Interviewer: How does a binder cover a site where greasy side chains lie beside a strand's exposed backbone and charged arginines? That is the problem on the restriction alleviation protein Lar, from Lachnospiraceae.

The target is: MRKEWIDIIPQIANDFDSIHQIKCPNCGKNEMEYIYIGDKKTKIGYLQIWCNECLKGIYVSRAVAPQNARFVTYDDDLKNIVPKYEFIEG

The starting nanobody is: QVQLVESGGGLVQPGGSLRLSCAASGFHFYFYRMNWYRQVPGQGLEWVTSIGGNGRTYYADSVKGRFTVSRDNPKSTVSLQMNSLKPEDTGVYYCMANRGFNPGYGHWGQGTQVTVSS

Here is the predicted structure of the unmutated complex.
């Protein structure tokens, strides 16, 4: 199960629209979402991936947002952008 | 086909040591930055260390001085020597390879379990 979550990272990096075709590895619903959060200049920060149905997800530290990625900065109101989700462990 | 295979995980007592290895194939190893990430229980994928093709290394503050990353370009392997292990180091350790300055496009291994417990 955990590897299935990690495998989403390169999938969406190659085609961000593919997130809408990925079933949640935990609940099976097509409710997956992502965002890159980072420094405005360097784009270094975090990638977050979660399911809006079951509110399970992962984050990856030290991630760099690509040019066409959905991206917000540390100055944005993150609580209104990213829901409170539980980290997938197993 | 790109493959990254981690090995060397196991159970150790606090204060012990482990050496992880990652065997890479299917790409020009020298051009890739090699990275170790880990998932500690209750957390996401946290960056641990990186090593560039030229041998330059970088460490998270939590492991600096205890962990040493190295690579063997002719053998296409990266290693992580972990000393003075603590229970908080328990987790699944992942090898990741990416090109240049774009970690979000990396290739990931399947992980190896490290357990630090009495």
């Amino acid at each position: 199960m955990r590897k299935e979550w990690i495998d989403i990272i390169p999938q969406i990096a190659n085609d961000f629209d593919s997130i809408h075709q990925i079933k949640c590895p935990n609940c099976g619903k097509n409710e997956m979402e992502y965002i890159y959060i980072g420094d405005k200049k360097t784009k270094i920060g975090y990638l977050q991936i979660w399911c809006n149905e079951c509110l399970k997800g992962i984050y990856v530290s030290r991630a760099v947002a690509p040019q066409n990625a959905r991206f917000v900065t540390y100055d944005d109101d993150l609580k209104n952008i990213v829901p409170k989700y539980e980290f997938i462990e197993g | 086909q790109v493959q990254l295979v981690e090995s060397g995980g196991g159970l150790v007592q606090p204060g012990g040591s482990l050496r992880l290895s990652c065997a890479a194939s299917g790409f020009h190893f020298y051009f890739y930055r090699m990275n170790w990430y880990r998932q500690v229980p209750g957390q996401g994928l946290e960056w641990v260390t990186s090593i560039g093709g030229n041998g330059r290394t970088y460490y998270a503050d939590s492991v600096k001085g205890r962990f040493t990353v190295s690579r063997d370009n002719p053998k296409s392997t990266v290693s992580l020597q972990m000393n003075s292990l603590k229970p908080e180091d328990t987790g699944v350790y992942y090898c990741m390879a990416n090109r240049g300055f774009n970690p979000g496009y990396g290739h990931w291994g399947q992980g190896t379990q490290v357990t630090v417990s009495s």

Designer: It begins mostly with its framework. Numbering sequentially along each chain, binder Leu45 pairs backbones with target Tyr59 and Ser61, while binder Trp108 covers target Ile6, Ile9 and Val60. None of these binders has been made or tested; structures and binding effects alike are predictions. Each design modifies the best so far, called the reference.

Interviewer: Take binder His28 to Lys and Gly104 to Met. His28, in CDR1, has no stable contact; Gly104, in CDR3, grazes target Ile9, Ala13 and Tyr36. What happens to binding?

Designer: Predicted strength is about the same, so the reference stays. Lys28 finds no partner, while Met104 nestles against target Ile9, Ile12, Ala13, Phe16, Tyr36 and Leu47. That added packing brings no evident gain.

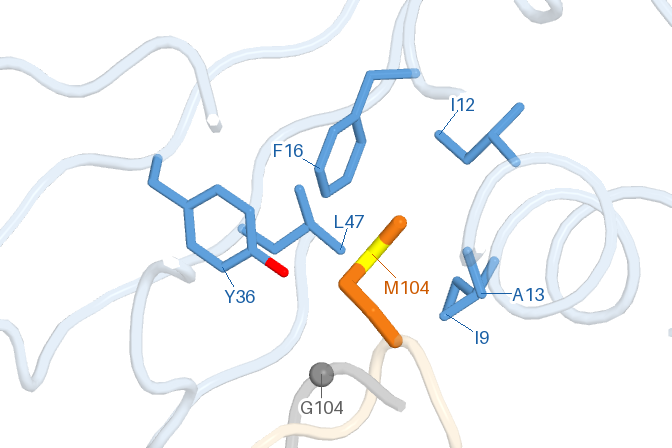
Gly104 to Met, with the old residue gray, the new orange, and target residues including Ile9, Phe16 and Tyr36 blue. The close-ups each come from a single predicted structure, whose polar contacts are dashed; some don't hold up in repeat predictions, and the text doesn't count them.

Interviewer: With Phe101 to Tyr and Asn102 to Val, does it hold on as well? Both originals brush target Val64, and Asn102 also Pro66.

Designer: No, it is predicted to hold far less well. No reliable pose emerges, so contacts cannot explain why.

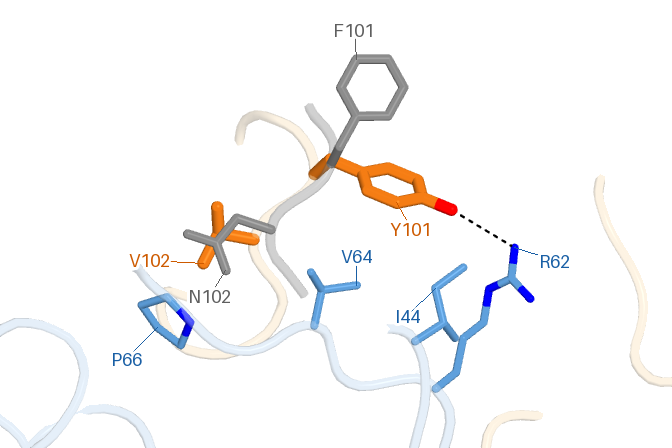
Phe101 to Tyr and Asn102 to Val, near target Arg62, Val64 and Pro66.

Interviewer: Say whether Asn102 to Gly with Tyr105 to Asp raises binding. Asn102 skims target Val64 and Pro66; Tyr105 rests on target Ala13 and Pro66.

Designer: It doesn't; predicted binding falls sharply, and placement is uncertain. Trading a ring for a charge beside nonpolar residues may contribute.

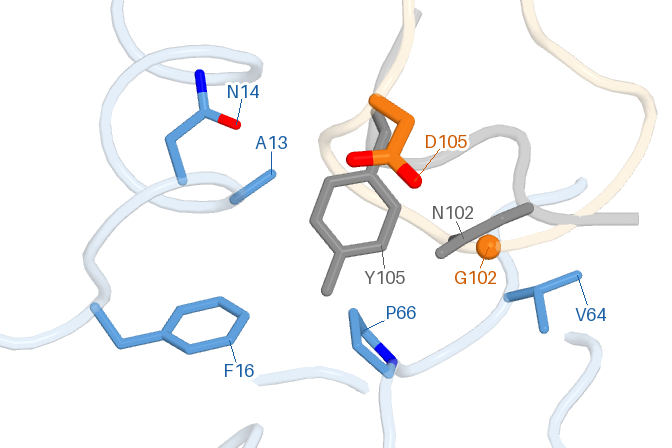
Asn102 to Gly and Tyr105 to Asp, overlaid on the reference pose near target Ala13, Val64 and Pro66.

Interviewer: I only want improvements. Does Tyr105 to Asn with Gly106 to Tyr qualify? Tyr105 lies against target Ala13 and Pro66, and Gly106 grazes target Pro10.

Designer: It doesn't; computed binding drops steeply, with no dependable pose. The loop may lack room for a ring at 106.

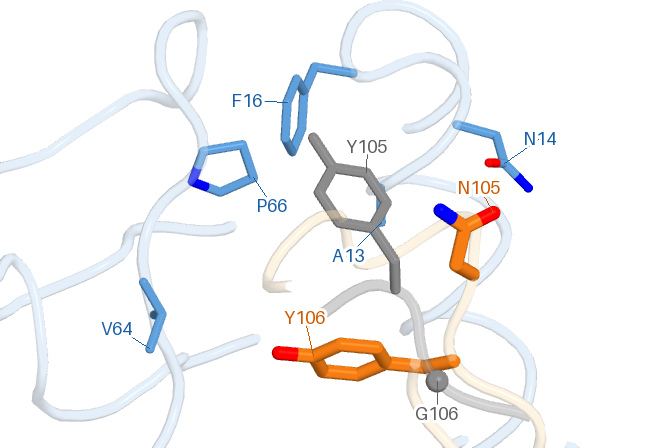
Tyr105 to Asn and Gly106 to Tyr, overlaid on the reference pose near target Ala13, Asn14 and Pro66.

Interviewer: What is the impact of Gly104 to Met with Tyr105 to Gly? Both originals meet target Ala13, the glycine only lightly.

Designer: Predicted binding increases greatly, and this becomes the reference. Met104 sits against target Tyr36 and Ala63, and Gly105 skims target Pro10, Ala13 and Asn14. Binder Asn102 gains a hydrogen bond to target Asn14, and binder Trp108 trades target Val60 for Pro10. The earlier Met104 design was flat, so removing the ring may let the loop settle differently, though neither replacement is isolated.

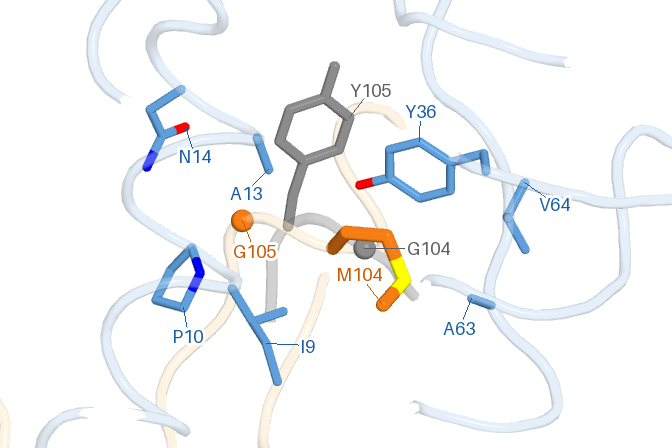
Gly104 to Met and Tyr105 to Gly, near target Ala13, Asn14, Tyr36 and Ala63.

Interviewer: Does the hold survive Gly105 to Ser and Gly106 to Ile? Both glycines lightly touch the target helix at Pro10.

Designer: No, the modelled hold is far weaker, with no trustworthy pose. Side chains here may crowd the helix or restrict the loop's turn.

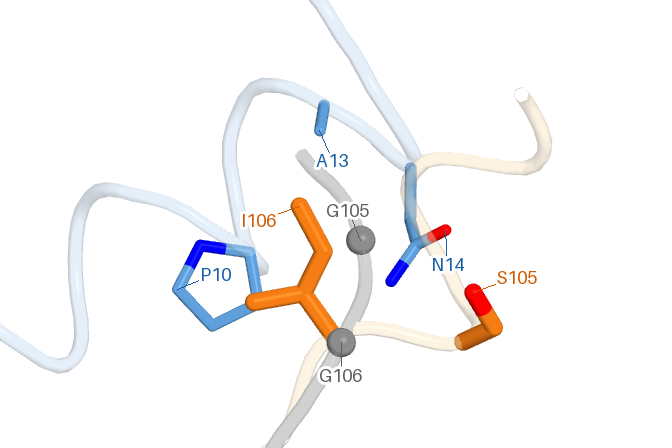
Gly105 to Ser and Gly106 to Ile, overlaid on the reference pose near target Pro10, Ala13 and Asn14.

Interviewer: Does Asn102 to Val with Gly105 to Asp raise binding? Asn102 hydrogen-bonds to target Asn14, which Gly105 brushes.

Designer: It doesn't; it greatly lowers predicted binding. Val102 has no lasting contact and Asp105 only grazes the helix. Binder Glu46 also loses its bond to target Ser61. Lost hydrogen bonds and an unpartnered charge are plausible costs.

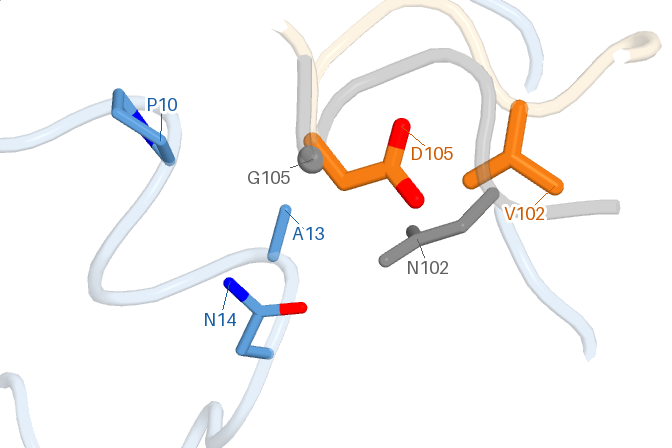
Asn102 to Val and Gly105 to Asp, near target Pro10, Ala13 and Asn14.

Interviewer: Does Asn102 to Arg with Gly105 to Leu count as an improvement? They replace those same neighbors of target Asn14.

Designer: It doesn't; expected binding goes down. Leu105 leans on target Ala13 and Asn14, but Arg102 finds no steady partner and binder Met104 loses target Tyr36. The new packing apparently cannot repay the losses.

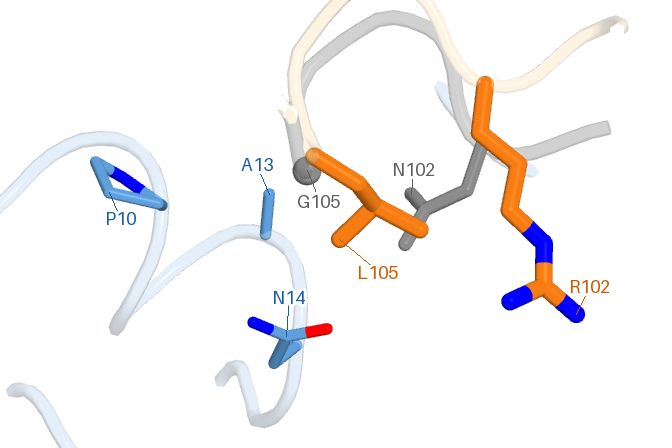
Asn102 to Arg and Gly105 to Leu, near target Pro10, Ala13 and Asn14.

Interviewer: Identify the effect of Tyr30 to Phe with Met104 to Glu. Tyr30 makes no regular contact; Met104 meets target Tyr36 and Ala63.

Designer: Computed binding decreases greatly, and the pose is unresolved. Glutamate probably pays heavily to shed water in that hydrophobic patch.

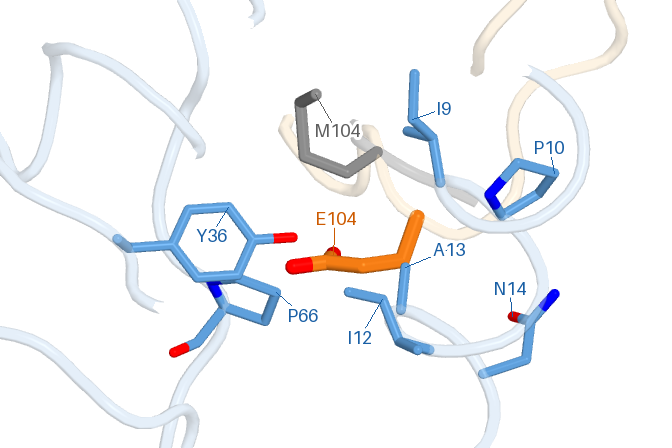
Met104 to Glu, overlaid on the reference pose near target Ile9, Ala13 and Tyr36.

Interviewer: With Met104 to Asp and Gly105 to Asp, does it hold as before? The originals touch target Tyr36 and Ala63, and skim the helix, respectively.

Designer: No, the predicted hold is much poorer, without a credible pose. Adjacent carboxylates likely repel each other and suit this nonpolar surface badly.

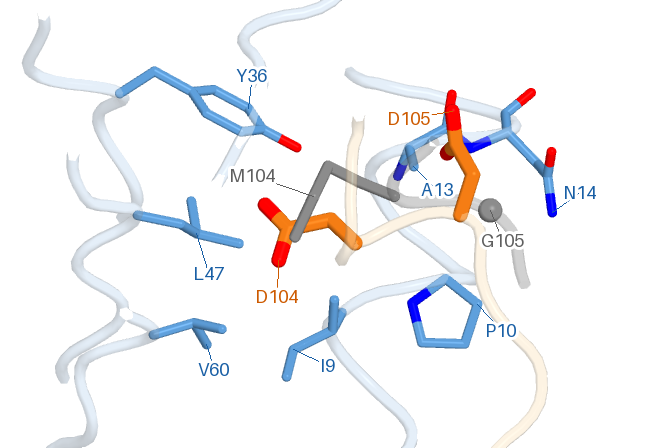
Met104 to Asp and Gly105 to Asp, overlaid on the reference pose near target Ile9, Tyr36 and Leu47.

Interviewer: Say whether Asn102 to Gly with Gly106 to Val raises binding. Asn102 bonds to target Asn14; Gly106 brushes target Pro10.

Designer: It doesn't; modelled binding falls a long way. Gly102 loses the bond, Val106 still only brushes Pro10, and binder Met104 leaves target Tyr36 and Ala63. The loop seems to shift as a unit.

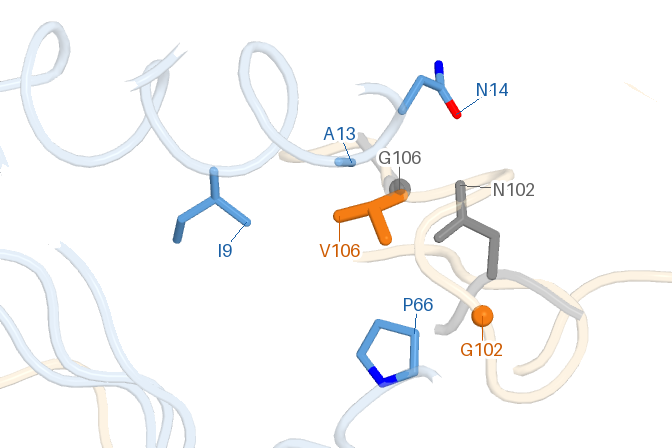
Asn102 to Gly and Gly106 to Val, near target Ile9, Ala13, Asn14 and Pro66.

Interviewer: My budget covers only gains. Does Met104 to Phe with Gly105 to Tyr qualify? Met104 rests on target Tyr36 and Ala63; Gly105 skims the helix.

Designer: It doesn't; predicted binding drops sharply. Phe104 fits against target Ile9, Ala13, Phe16, Tyr36 and Leu47, and Tyr105 against Ala13. However, the bond to target Asn14 disappears, and binder Trp108 loses target Ile9 and Pro10. The rings may displace their neighbors.

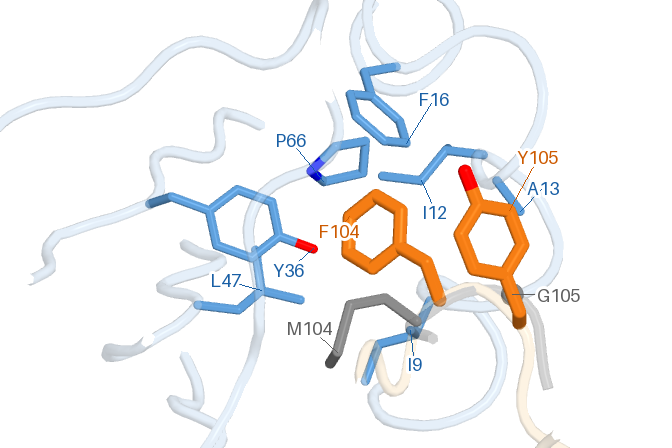
Met104 to Phe and Gly105 to Tyr, near target Ala13, Phe16, Tyr36 and Leu47.

Interviewer: What do Pro103 to Ile and Gly105 to His do? Pro103 sits on target Val64, and Gly105 grazes the helix.

Designer: Expected strength decreases greatly. Ile103 reaches target Val60 and Ala63, and His105 target Ala13, but binder Asn102 loses its bond and binder Met104 loses Ala63. Rigid proline and flexible glycine may together maintain the loop's shape.

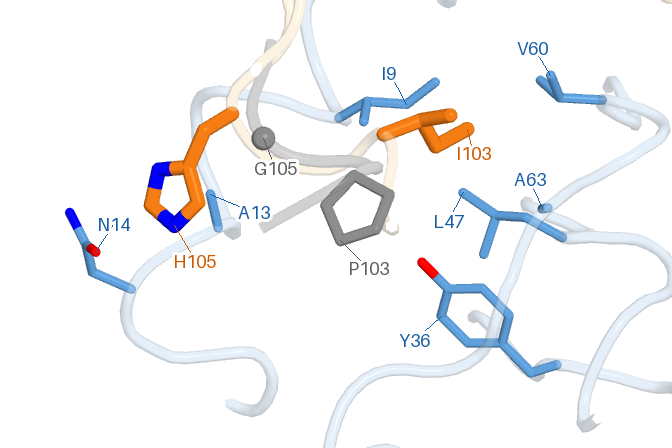
Pro103 to Ile and Gly105 to His, near target Ala13, Val60 and Ala63.

Interviewer: Does it hold as well with Gly105 to Ile and Gly106 to Trp, replacing both light contacts with target Pro10?

Designer: No, it is predicted to hold less well. Trp106 reaches target Ile9 and Ala63, but Ile105 has no stable contact, and the loop loses its earlier holds on target Asn14, Val64 and Tyr36. Bulk probably rearranges it.

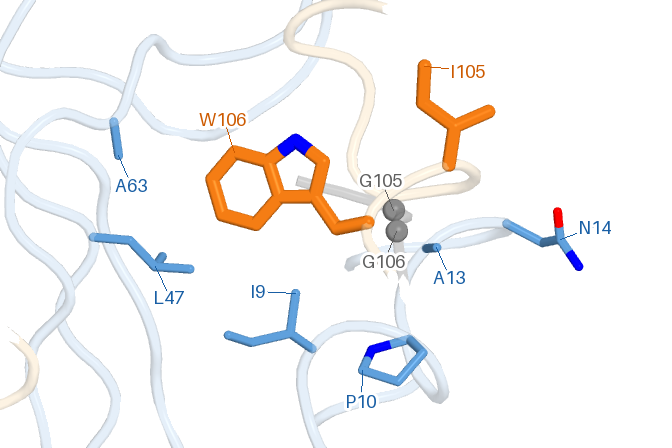
Gly105 to Ile and Gly106 to Trp, near target Ile9, Pro10 and Ala63.

Interviewer: At those same glycines beside target Pro10, do Gly105 to Asn and Gly106 to Ser raise binding?

Designer: They don't; computed binding is lower. Both newcomers merely graze the helix. Binder Trp108 loses target Pro10, and binder Tyr37 its bond to target Arg62's backbone. Even modest side chains may disturb the fit.

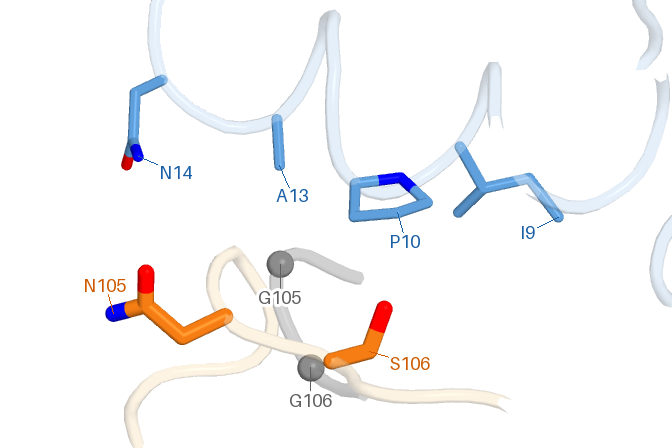
Gly105 to Asn and Gly106 to Ser, near target Ile9, Pro10 and Asn14.

Interviewer: Does His28 to Lys with Gly53 to Arg, in CDR2, qualify as a gain? Neither original steadily touches the target.

Designer: It qualifies; predicted binding goes up, and this becomes the reference. Neither new residue makes steady contact, so contacts don't explain it. Lys28 also appeared in the flat design, but Arg53 is never isolated.

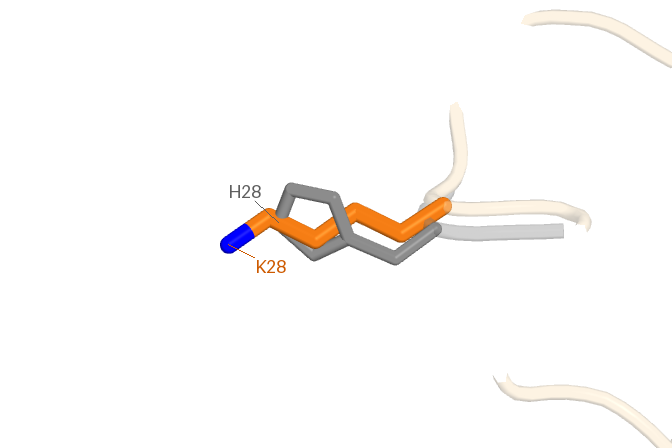
His28 to Lys, with no target residue near enough to draw.

Interviewer: Identify the impact of Pro103 to Tyr with Gly106 to Tyr. Pro103 rests on target Val64; Gly106 skims target Pro10.

Designer: Modelled binding decreases. The tyrosines keep those same contacts, while binder Met104 loses target Tyr36. The added bulk perhaps nudges it out of place.

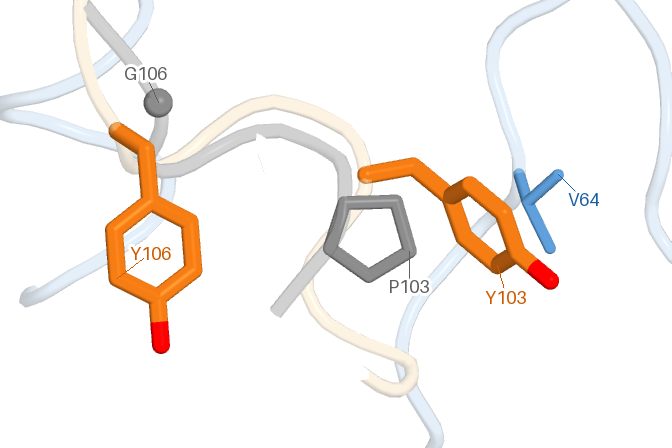
Pro103 to Tyr and Gly106 to Tyr, with target Val64.

Interviewer: Is the hold maintained with Met104 to Phe and Gly106 to Leu? Met104 meets target Tyr36 and Ala63; Gly106 brushes target Pro10.

Designer: No, the expected hold is far weaker. Phe104 lies on target Asn14, and Leu106 only skims the helix. Binder Asn102 loses its bond and binder Pro103 leaves target Val64, suggesting a displaced loop.

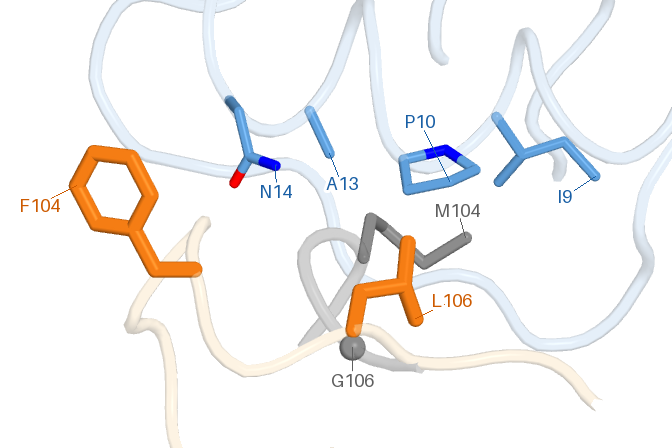
Met104 to Phe and Gly106 to Leu near target Pro10, Ala13 and Asn14, with the reference overlaid on the new pose.

Interviewer: Say whether Asn102 to Ile with Met104 to Val raises binding. Asn102 bonds to target Asn14; Met104 touches target Tyr36 and Ala63.

Designer: It doesn't; predicted binding falls steeply. Ile102 only grazes target Arg62, Ala63 and Val64, and Val104 target Ala13, Tyr36 and Val64. Isoleucine's side chain cannot hydrogen-bond, and valine probably lacks methionine's reach.

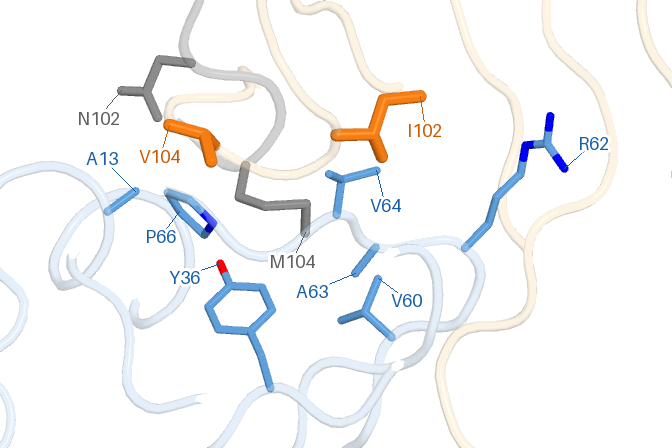
Asn102 to Ile and Met104 to Val, near target Tyr36, Arg62, Ala63 and Val64.

Interviewer: Which design is best overall?

Designer: The one carrying His28 to Lys, Gly53 to Arg, Gly104 to Met and Tyr105 to Gly. It is predicted to bind far better than the start, with a confidently modelled interface.

Its sequence is: QVQLVESGGGLVQPGGSLRLSCAASGFKFYFYRMNWYRQVPGQGLEWVTSIGRNGRTYYADSVKGRFTVSRDNPKSTVSLQMNSLKPEDTGVYYCMANRGFNPMGGHWGQGTQVTVSS

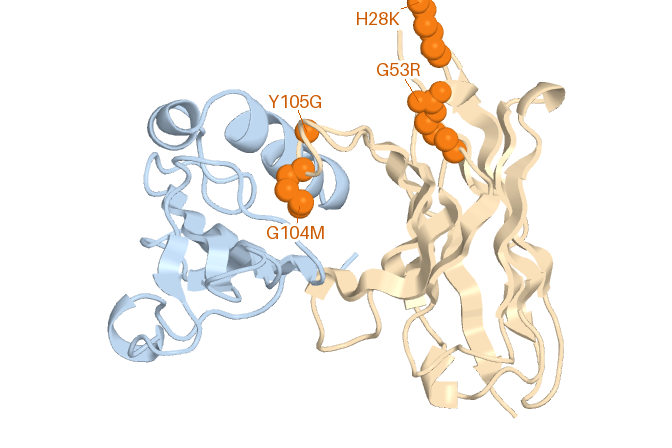
The final complex, with the target pale blue, the binder pale orange, and side chains that differ from the start as orange spheres.

Interviewer: So what does this target want from a binder?

Designer: The favored models rest on a framework that these designs never vary. Binder Tyr37 and Gly44 through Trp47 hydrogen-bond along target Tyr59 through Arg62, while binder Leu45, Tyr94 and Trp108 cover the hydrophobic surface around target Ile6.

In CDR3, the predictions favor a hydrogen-bonding Asn102 for target Asn14, Pro103 against target Val64, and a flexible, nonpolar Met104 against target Tyr36 and Ala63, followed by glycines at 105 and 106. They also favor binder Lys28 and Arg53 together, for unclear reasons.

They disfavor acidic residues at 104 or 105, replacing those glycines, and bulk that gains packing at its neighbors' expense. Because the replacements come in pairs, these preferences describe the loop as a whole more firmly than any single position.